Minibinder design against a DUF1244 domain-containing protein

The target was a DUF1244 domain-containing protein from unclassified Alphaproteobacteria, and its binding site spanned several helical segments and a loop.

Target sequence: MNSNADPLDDLDDVQAAAAFRRLVRHLRHRHDAQNIELMGLTGFCRNCLADWIRDAGYPGDKEAARAVIHGMPSAQWKERFQSPATPEQIAAMEASLSKNTQD

Starting 90-residue minibinder: SLRREFERLVRIFRMIPKIYAPGPISEEQARYILEEIAEKGEGMSDEEIRRLIEKYFSKIGLPYERALPLVDLIIAFVNRPGAKEFIRSR

Predicted structure:
Amino acid sequence: MNSNADPLDDLDDVQAAAAFRRLVRHLRHRHDAQNIELMGLTGFCRNCLADWIRDAGYPGDKEAARAVIHGMPSAQWKERFQSPATPEQIAAMEASLSKNTQD
Amino acid sequence: SLRREFERLVRIFRMIPKIYAPGPISEEQARYILEEIAEKGEGMSDEEIRRLIEKYFSKIGLPYERALPLVDLIIAFVNRPGAKEFIRSR
């Protein structure tokens, strides 16, 4: 295994897991940040993190994984915190996501 | 062009359910729904097209009220001159 190509690959699994949990809890705290806004800024959102834990082997279905990330059932989060999309948010998301597949 | 506009609409429509519905839809499903709306929407008023869109959105669990900008983009495409001919020629 080439562990010297990228310092991120040298990060110990315990440290990486602790940092990931801190990231997720921070995103829960910042429930004012809409998933569509995160998509527009960074090309991913909380739902992407749910997909990524499933990609890594989490055995639950999509809803279970979303609940792990959001800290509550997805329907409850949407009711409490999710606002309707705006045209600007959709445009920003479209532009950002085109960069995710850059070649 | 109508092709470029349609492909943009497909990309946007695919992404919105990931955020606002229980899960994503496939590219094929997004194309199918948009083609159905464009074909069935021929000759309809904007309000009739909105009701048609709401019906398809409910089938995939996408809350119509939370995705109104997407609804507007779909109506704009359906109302483009030549849109139905473009869809039927595919």
């Amino acid at each position: 295994m080439n562990s010297n190509a990228d310092p991120l690959d040298d990060l110990d699994d315990v440290q990486a897991a602790a940092a990931f949990r801190r990231l997720v809890r921070h995103l829960r705290h910042r429930h004012d940040a809409q998933n569509i806004e995160l998509m527009g800024l960074t090309g991913f959102c909380r739902n992407c993190l749910a997909d990524w834990i499933r990609d890594a082997g989490y055995p639950g279905d999509k809803e279970a994984a979303r609940a792990v990330i959001h800290g509550m059932p997805s329907a409850q989060w949407k009711e409490r915190f999710q606002s309707p999309a705006t045209p600007e948010q959709i445009a920003a998301m479209e532009a950002s996501l085109s960069k995710n597949t850059q070649d | 062009s109508l092709r470029r506009e349609f492909e943009r609409l497909v990309r946007i429509f695919r992404m919105i359910p990931k955020i606002y519905a229980p899960g994503p839809i496939s590219e094929e499903q997004a194309r199918y729904i948009l083609e159905e709306i464009a074909e069935k929407g021929e000759g309809m008023s904007d309000e009739e097209i909105r009701r048609l869109i709401e019906k398809y959105f409910s089938k995939i669990g996408l809350p119509y009220e939370r995705a109104l900008p997407l609804v507007d983009l779909i109506i704009a495409f359906v109302n483009r001159p030549g849109a139905k001919e473009f869809i039927r020629s595919r």

In the starting model, I12, M15 and I16 of binder helix 1 lay along a target helix bearing I90, M93, E94 and L97. Binder Y20 and helix 4 met the target's Q82 to T86 loop, while the binder loop after helix 1 reached target K62, R66 and K78. All structures and outcomes here were computed, not measured. Each candidate was made from the best design so far, called the parent, and replacements always name binder residues.

I19F/P24N was evaluated and was predicted to bind far more weakly than the parent. In helix 1, I19 had touched target I36, whereas the larger F19 also reached N35, M39 and M93 and made a backbone hydrogen bond to Q82. In the loop, N24 exchanged proline's contact with target K62 for a hydrogen bond to target R66. However, binder K18 lost its salt bridge to target D51, and both K18 and P22 lost backbone hydrogen bonds to target R66. These losses may have outweighed the added packing.

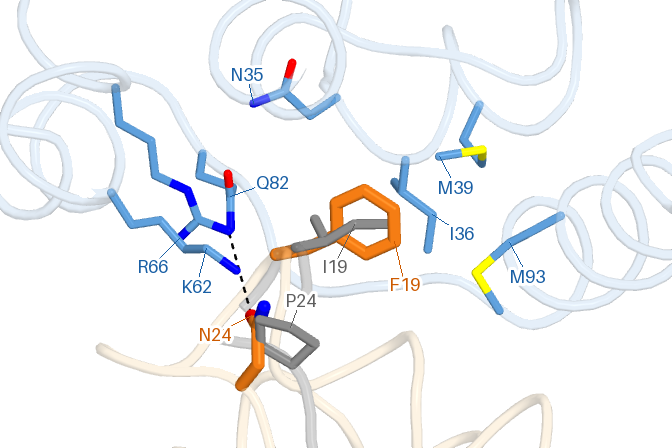
I19F/P24N near target I36, M39, K62 and R66, with old side chains gray, new ones orange and target residues blue. Dashes in these pictures mark polar contacts in a single prediction; a bond that most other predictions lack is treated as absent in the text.

With I19V/R66E, predicted binding was comparable, and the parent was kept. V19 touched target N35 as well as I36. In helix 4, E66 lost arginine's hydrogen bond to the target Q82 backbone but kept the P84 contact and the backbone bond with A85. Binder A21 also lost its bond to target K78. The changes may have been minor or may have offset one another.

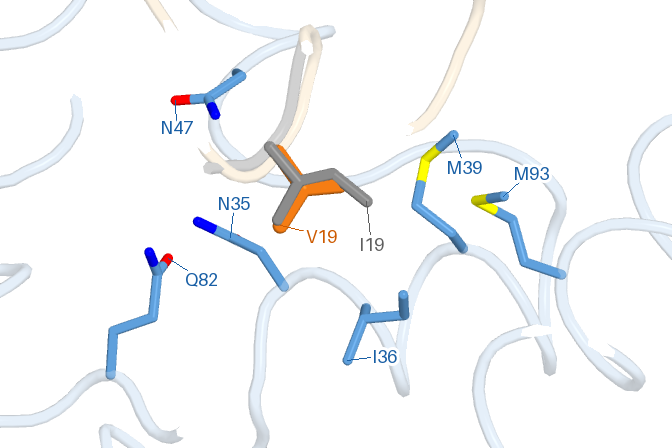
I19V near target N35, I36 and M39.

Per the model, R8N/I16F greatly lowered affinity. In helix 1, R8 had formed a salt bridge with target E94, and I16 had rested against target I90 and M93. The candidate could not be placed reliably, so its contacts were unknown. Neutral asparagine cannot form that bridge, and phenylalanine may have crowded the hydrophobic patch.

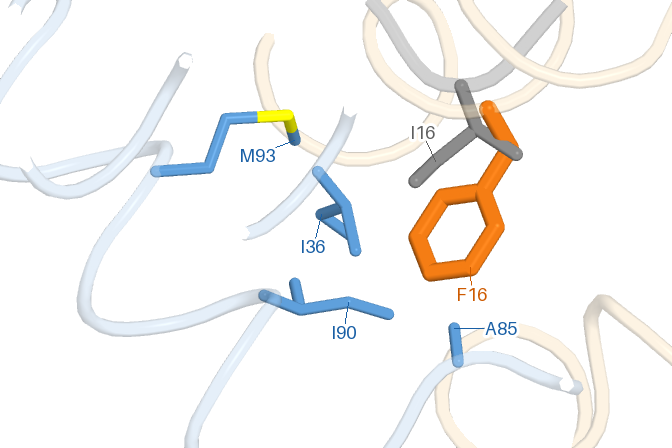
I16F overlaid on the parent's pose, near target I90 and M93.

Computed affinity following R8S/G23A turned out much lower. Serine removed the charge paired with target E94, and alanine replaced a loop glycine that had only grazed target R66. No dependable complex emerged, but the lost salt bridge or reduced backbone freedom could have been responsible.

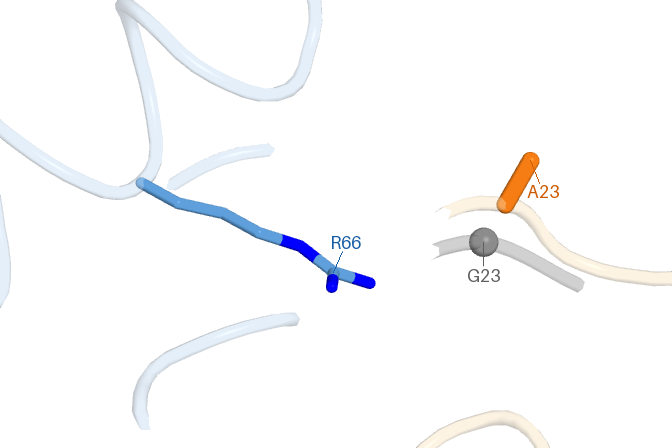
G23A overlaid on the parent's pose, beside target R66.

R11K/G23W was modelled as binding far more weakly than the parent. R11 in helix 1 and G23 had made only marginal contact with target E94 and R66, respectively, and the new arrangement was uncertain. Lysine preserved the charge, so a bulky tryptophan in the loop seemed the likelier problem, although neither replacement was tested alone.

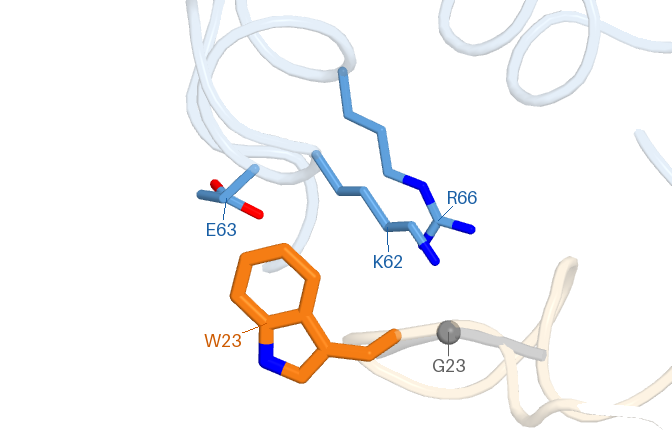
G23W near target K62, E63 and R66.

With Y20I/L70F, binding was expected to be much poorer. Y20, at the end of helix 1, had lain against target Q82 and A85 and hydrogen-bonded to the backbone of S83 and A85. L70 in helix 4 had just brushed target I90. The model found no convincing fit, perhaps because isoleucine lacks both the ring and the hydroxyl that suited the target loop.

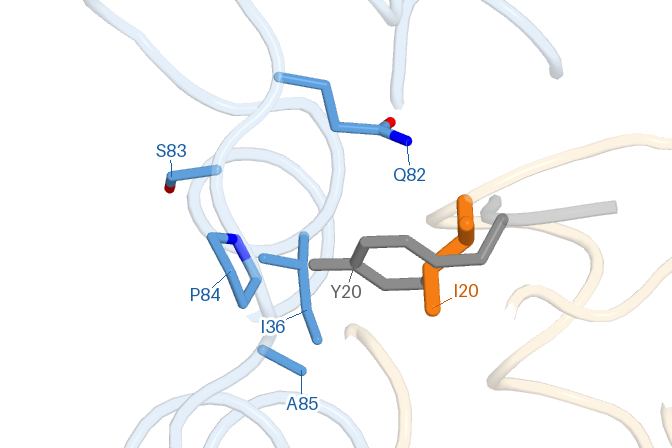
Y20I overlaid on the parent's pose, near target Q82, S83 and A85.

According to the model, P69Q/L70F sharply reduced affinity. P69 in helix 4 had nestled against target A85, T86, P87 and I90, with L70 at the margin. Two larger side chains may have disturbed this close approach, though there was no trustworthy structure to confirm it.

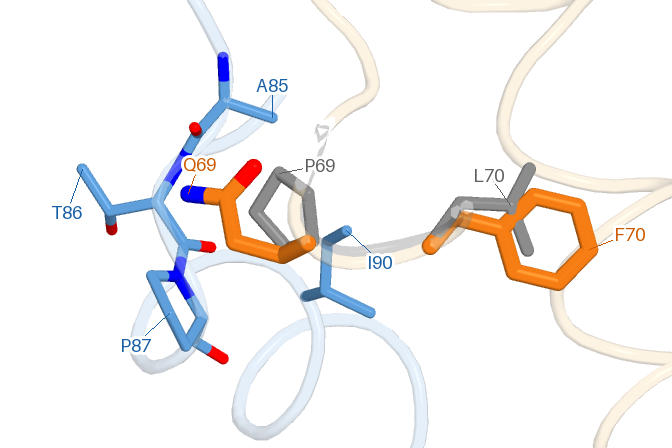
P69Q/L70F overlaid on the parent's pose, near target A85, T86, P87 and I90.

Predicted affinity after I12R/A21H came out far lower. I12 had contacted target I90 and E94, and loop residue A21 had made a backbone hydrogen bond to target K78. The new contacts were unresolved. A charge beside hydrophobic I90, or extra bulk in the binder loop, could have been costly.

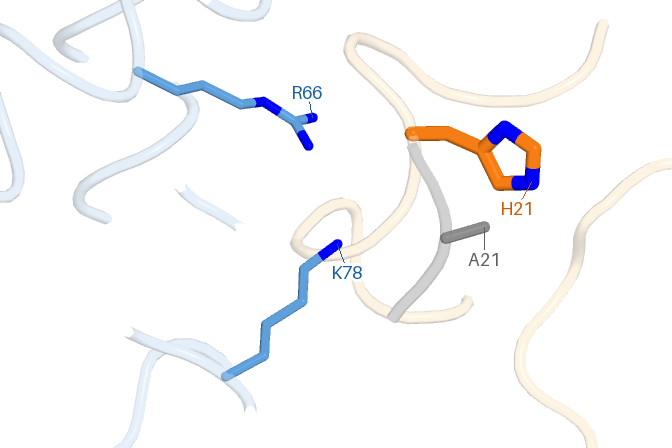
A21H overlaid on the parent's pose, near target R66 and K78.

E5D/R66Q was predicted to bind more strongly and became the new parent. Position 5 in helix 1 had no persistent target contact before or after. Q66 gave up the hydrogen bond to target Q82 but kept the P84 contact and the backbone bond with A85, while binder I19 gained contact with target N35. Arginine's extra bond thus appeared dispensable, but the contacts did not clearly explain the gain, and neither replacement could be credited alone.

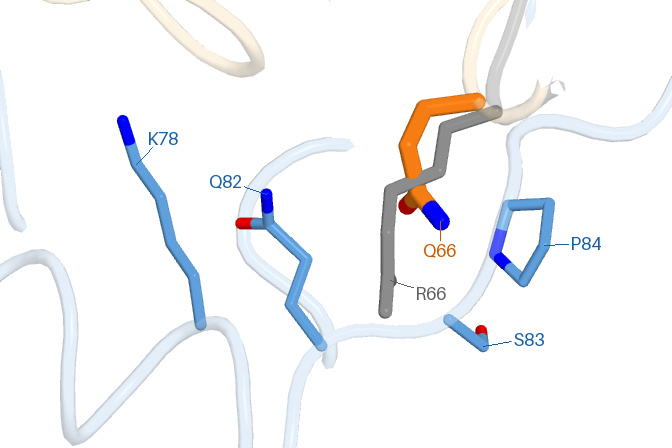
Binder R66Q near target K78, Q82, S83 and P84.

With R8A/Y20R, modelled binding was much poorer than that of the new parent. Alanine could not maintain R8's salt bridge to target E94. Flexible, charged arginine probably could not reproduce Y20's fit against target I36, Q82, P84 and A85 or its bonds to the loop backbone. No reliable placement was found.

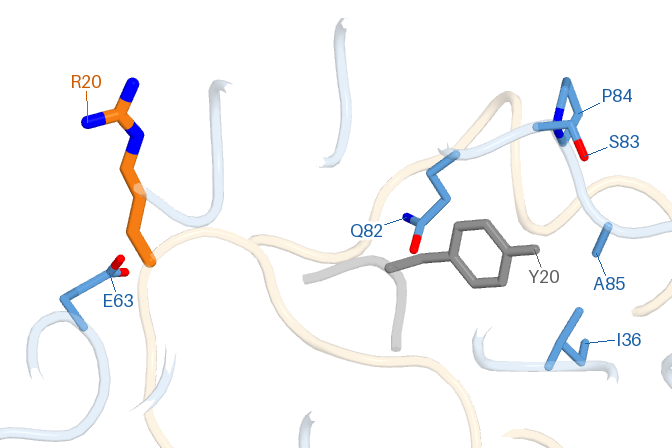
Y20R overlaid on the parent's pose, near target I36 and Q82 to A85.

Per the model, A21K/P22V lowered affinity substantially. The backbone of A21 had bonded to target R66 and K78, and that of P22 to target R66. The new geometry was uncertain, but lysine may have been repelled by these basic residues, and valine may have reshaped the loop.

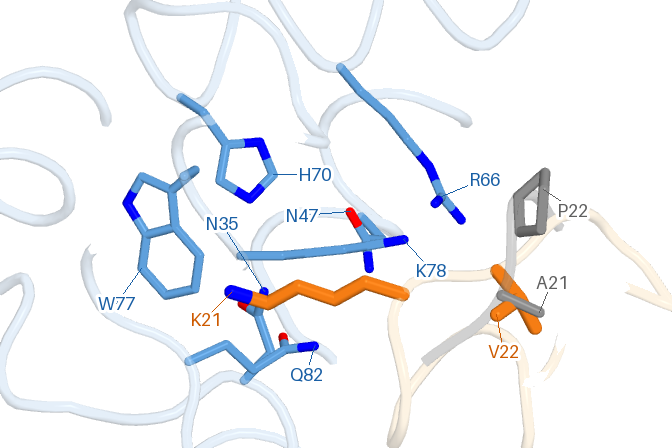
A21K/P22V overlaid on the parent's pose, near target R66, W77 and K78.

Computed affinity following Y20H/P22V was far lower. The model gave no credible complex. Histidine, although aromatic, may have been too short to reach the backbone of target S83 and A85 as tyrosine had, and P22V again altered a residue bonded to target R66.

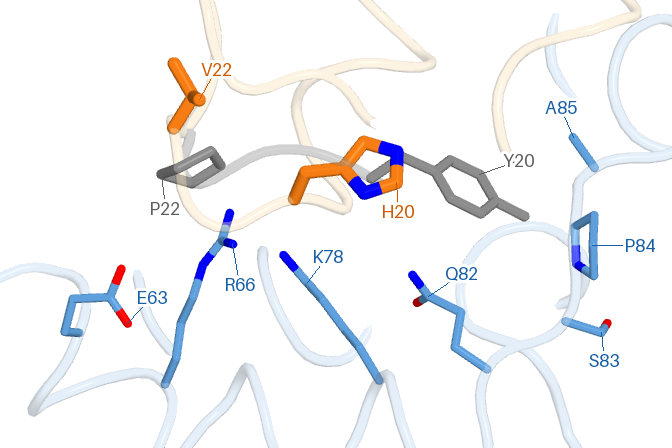
Y20H/P22V overlaid on the parent's pose, near target R66, S83 and A85.

M15I/Q66T was evaluated and was predicted to bind more weakly than the parent. In helix 1, I15 still touched target M93 and L97, as methionine had. T66 kept the backbone bond with target A85 but lost contact with P84, and binder I19 no longer met target N35. Threonine's shorter reach may have contributed.

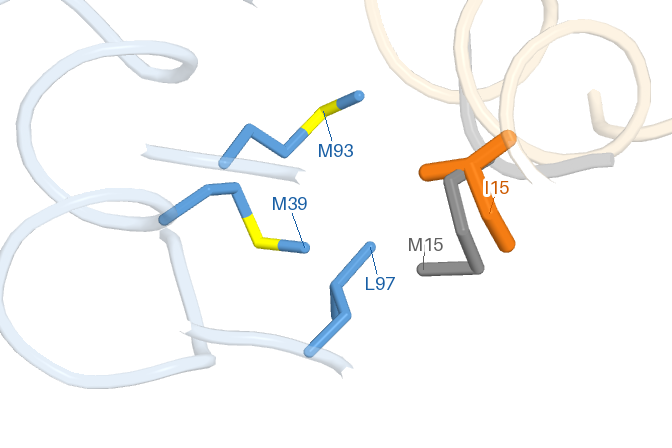
M15I near target M39, M93 and L97.

With A21K/L70R, binding was expected to be far poorer. Lysine again replaced the alanine bonded to target R66 and K78, and arginine replaced a leucine at the edge of target I90. Positive charge plausibly suited neither the basic patch nor the hydrophobic one, though the candidate's position remained undetermined.

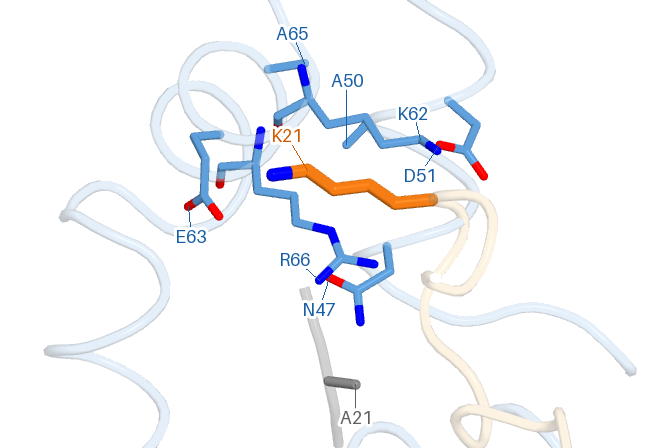
A21K overlaid on the parent's pose, near target D51, K62 and R66.

The model indicated that R8K/Q66G reduced affinity. K8 touched target E94 without forming R8's salt bridge, and binder R11 paired with E94 instead. G66 retained the backbone bond with target A85 but had no side chain to meet P84. As with threonine, losing that contact may have mattered, and glycine also tends to destabilize helices.

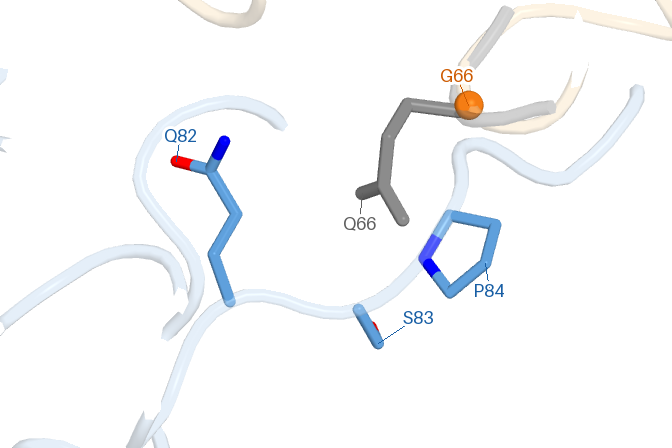
Q66G near target Q82, S83 and P84.

Predicted affinity following P22D/P69A turned out higher, and this candidate became the parent. D22 lost proline's backbone bond to target R66 and only skirted target K62 and R66, although its negative charge may have complemented them. A69 kept contact with target T86 and P87 while releasing A85 and I90, and binder R11 gained a salt bridge to target E94. Better charge pairing or an easier fit for helix 4 could have helped, but the two replacements were not separated.

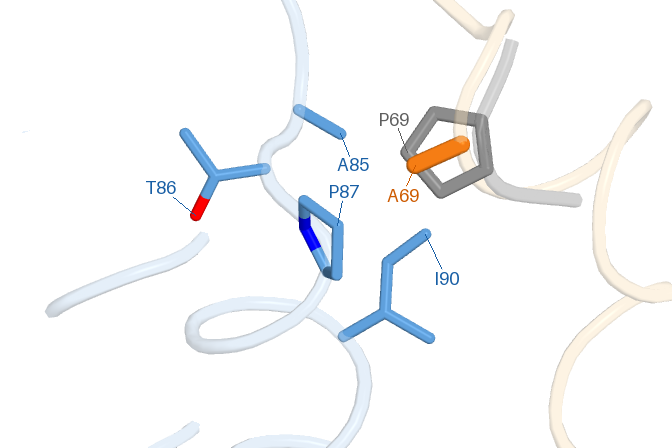
P69A near target A85, T86, P87 and I90.

A21L/D22N was modelled as binding much more weakly than this parent. Leucine enlarged the residue whose backbone had bonded to target R66 and K78, and asparagine removed the negative charge near target K62 and R66. Without a dependable structure, crowding and lost attraction both remained possible explanations.

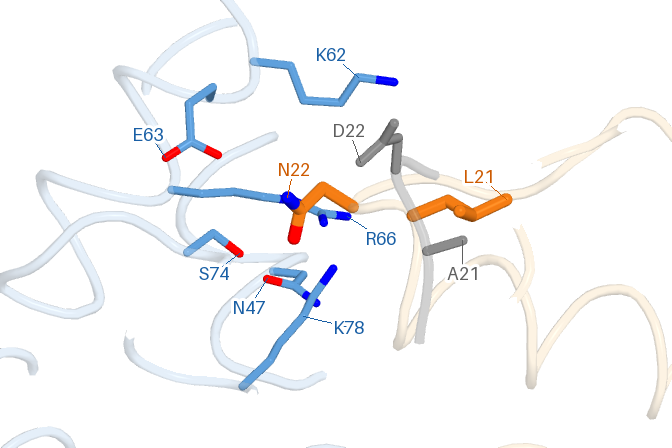
A21L/D22N overlaid on the parent's pose, near target K62, R66 and K78.

With R8M/Y20L, computed binding was far poorer. Methionine could not replace the salt bridge to target E94, nor leucine the hydrogen bonds to target S83 and A85. The model settled on no clear arrangement, suggesting that hydrophobic bulk was a poor substitute for these polar contacts.

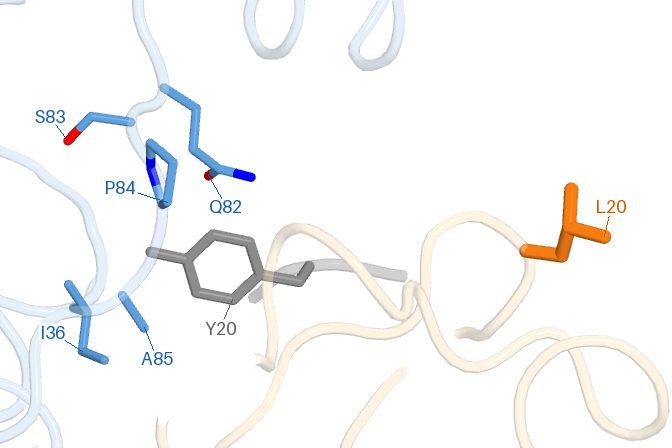
Y20L overlaid on the parent's pose, near target I36 and Q82 to A85.

The best design overall carried E5D/P22D/R66Q/P69A. It had a confidently modelled interface and was predicted to bind far better than the starting design.

Final sequence: SLRRDFERLVRIFRMIPKIYADGPISEEQARYILEEIAEKGEGMSDEEIRRLIEKYFSKIGLPYEQALALVDLIIAFVNRPGAKEFIRSR

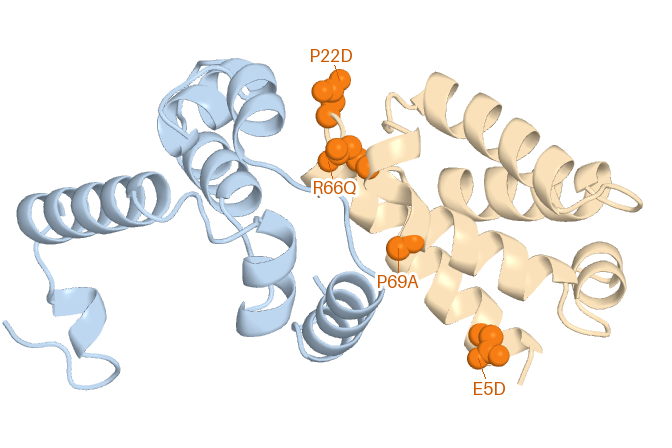
The final complex, with the target pale blue, the binder pale orange and side chains that differ from the start as orange spheres.

The predictions favored a hydrophobic face on binder helix 1, with I12, M15 and I16 covering target I90, M93 and L97, and I19 meeting target N35, I36 and M39. Charged residues flanked that face, with arginines at 8 and 11 pairing with target E94 and K18 with target D51. They also favored tyrosine at 20 to bond to the target loop's backbone, and a small alanine at 21 whose backbone met target R66 and K78. The preferred combination placed aspartate at 22 near target K62 and R66, glutamine at binder 66 against target P84, and alanine at 69 against target T86 and P87.

The predictions argued against replacing binder R8 or Y20, enlarging positions 21, 23 or 70, putting phenylalanine at 16 or 19, or shortening binder 66 until it lost target P84. Because every candidate carried two replacements, these cautions were best supported where the pattern recurred with different partners, particularly at R8, Y20 and A21.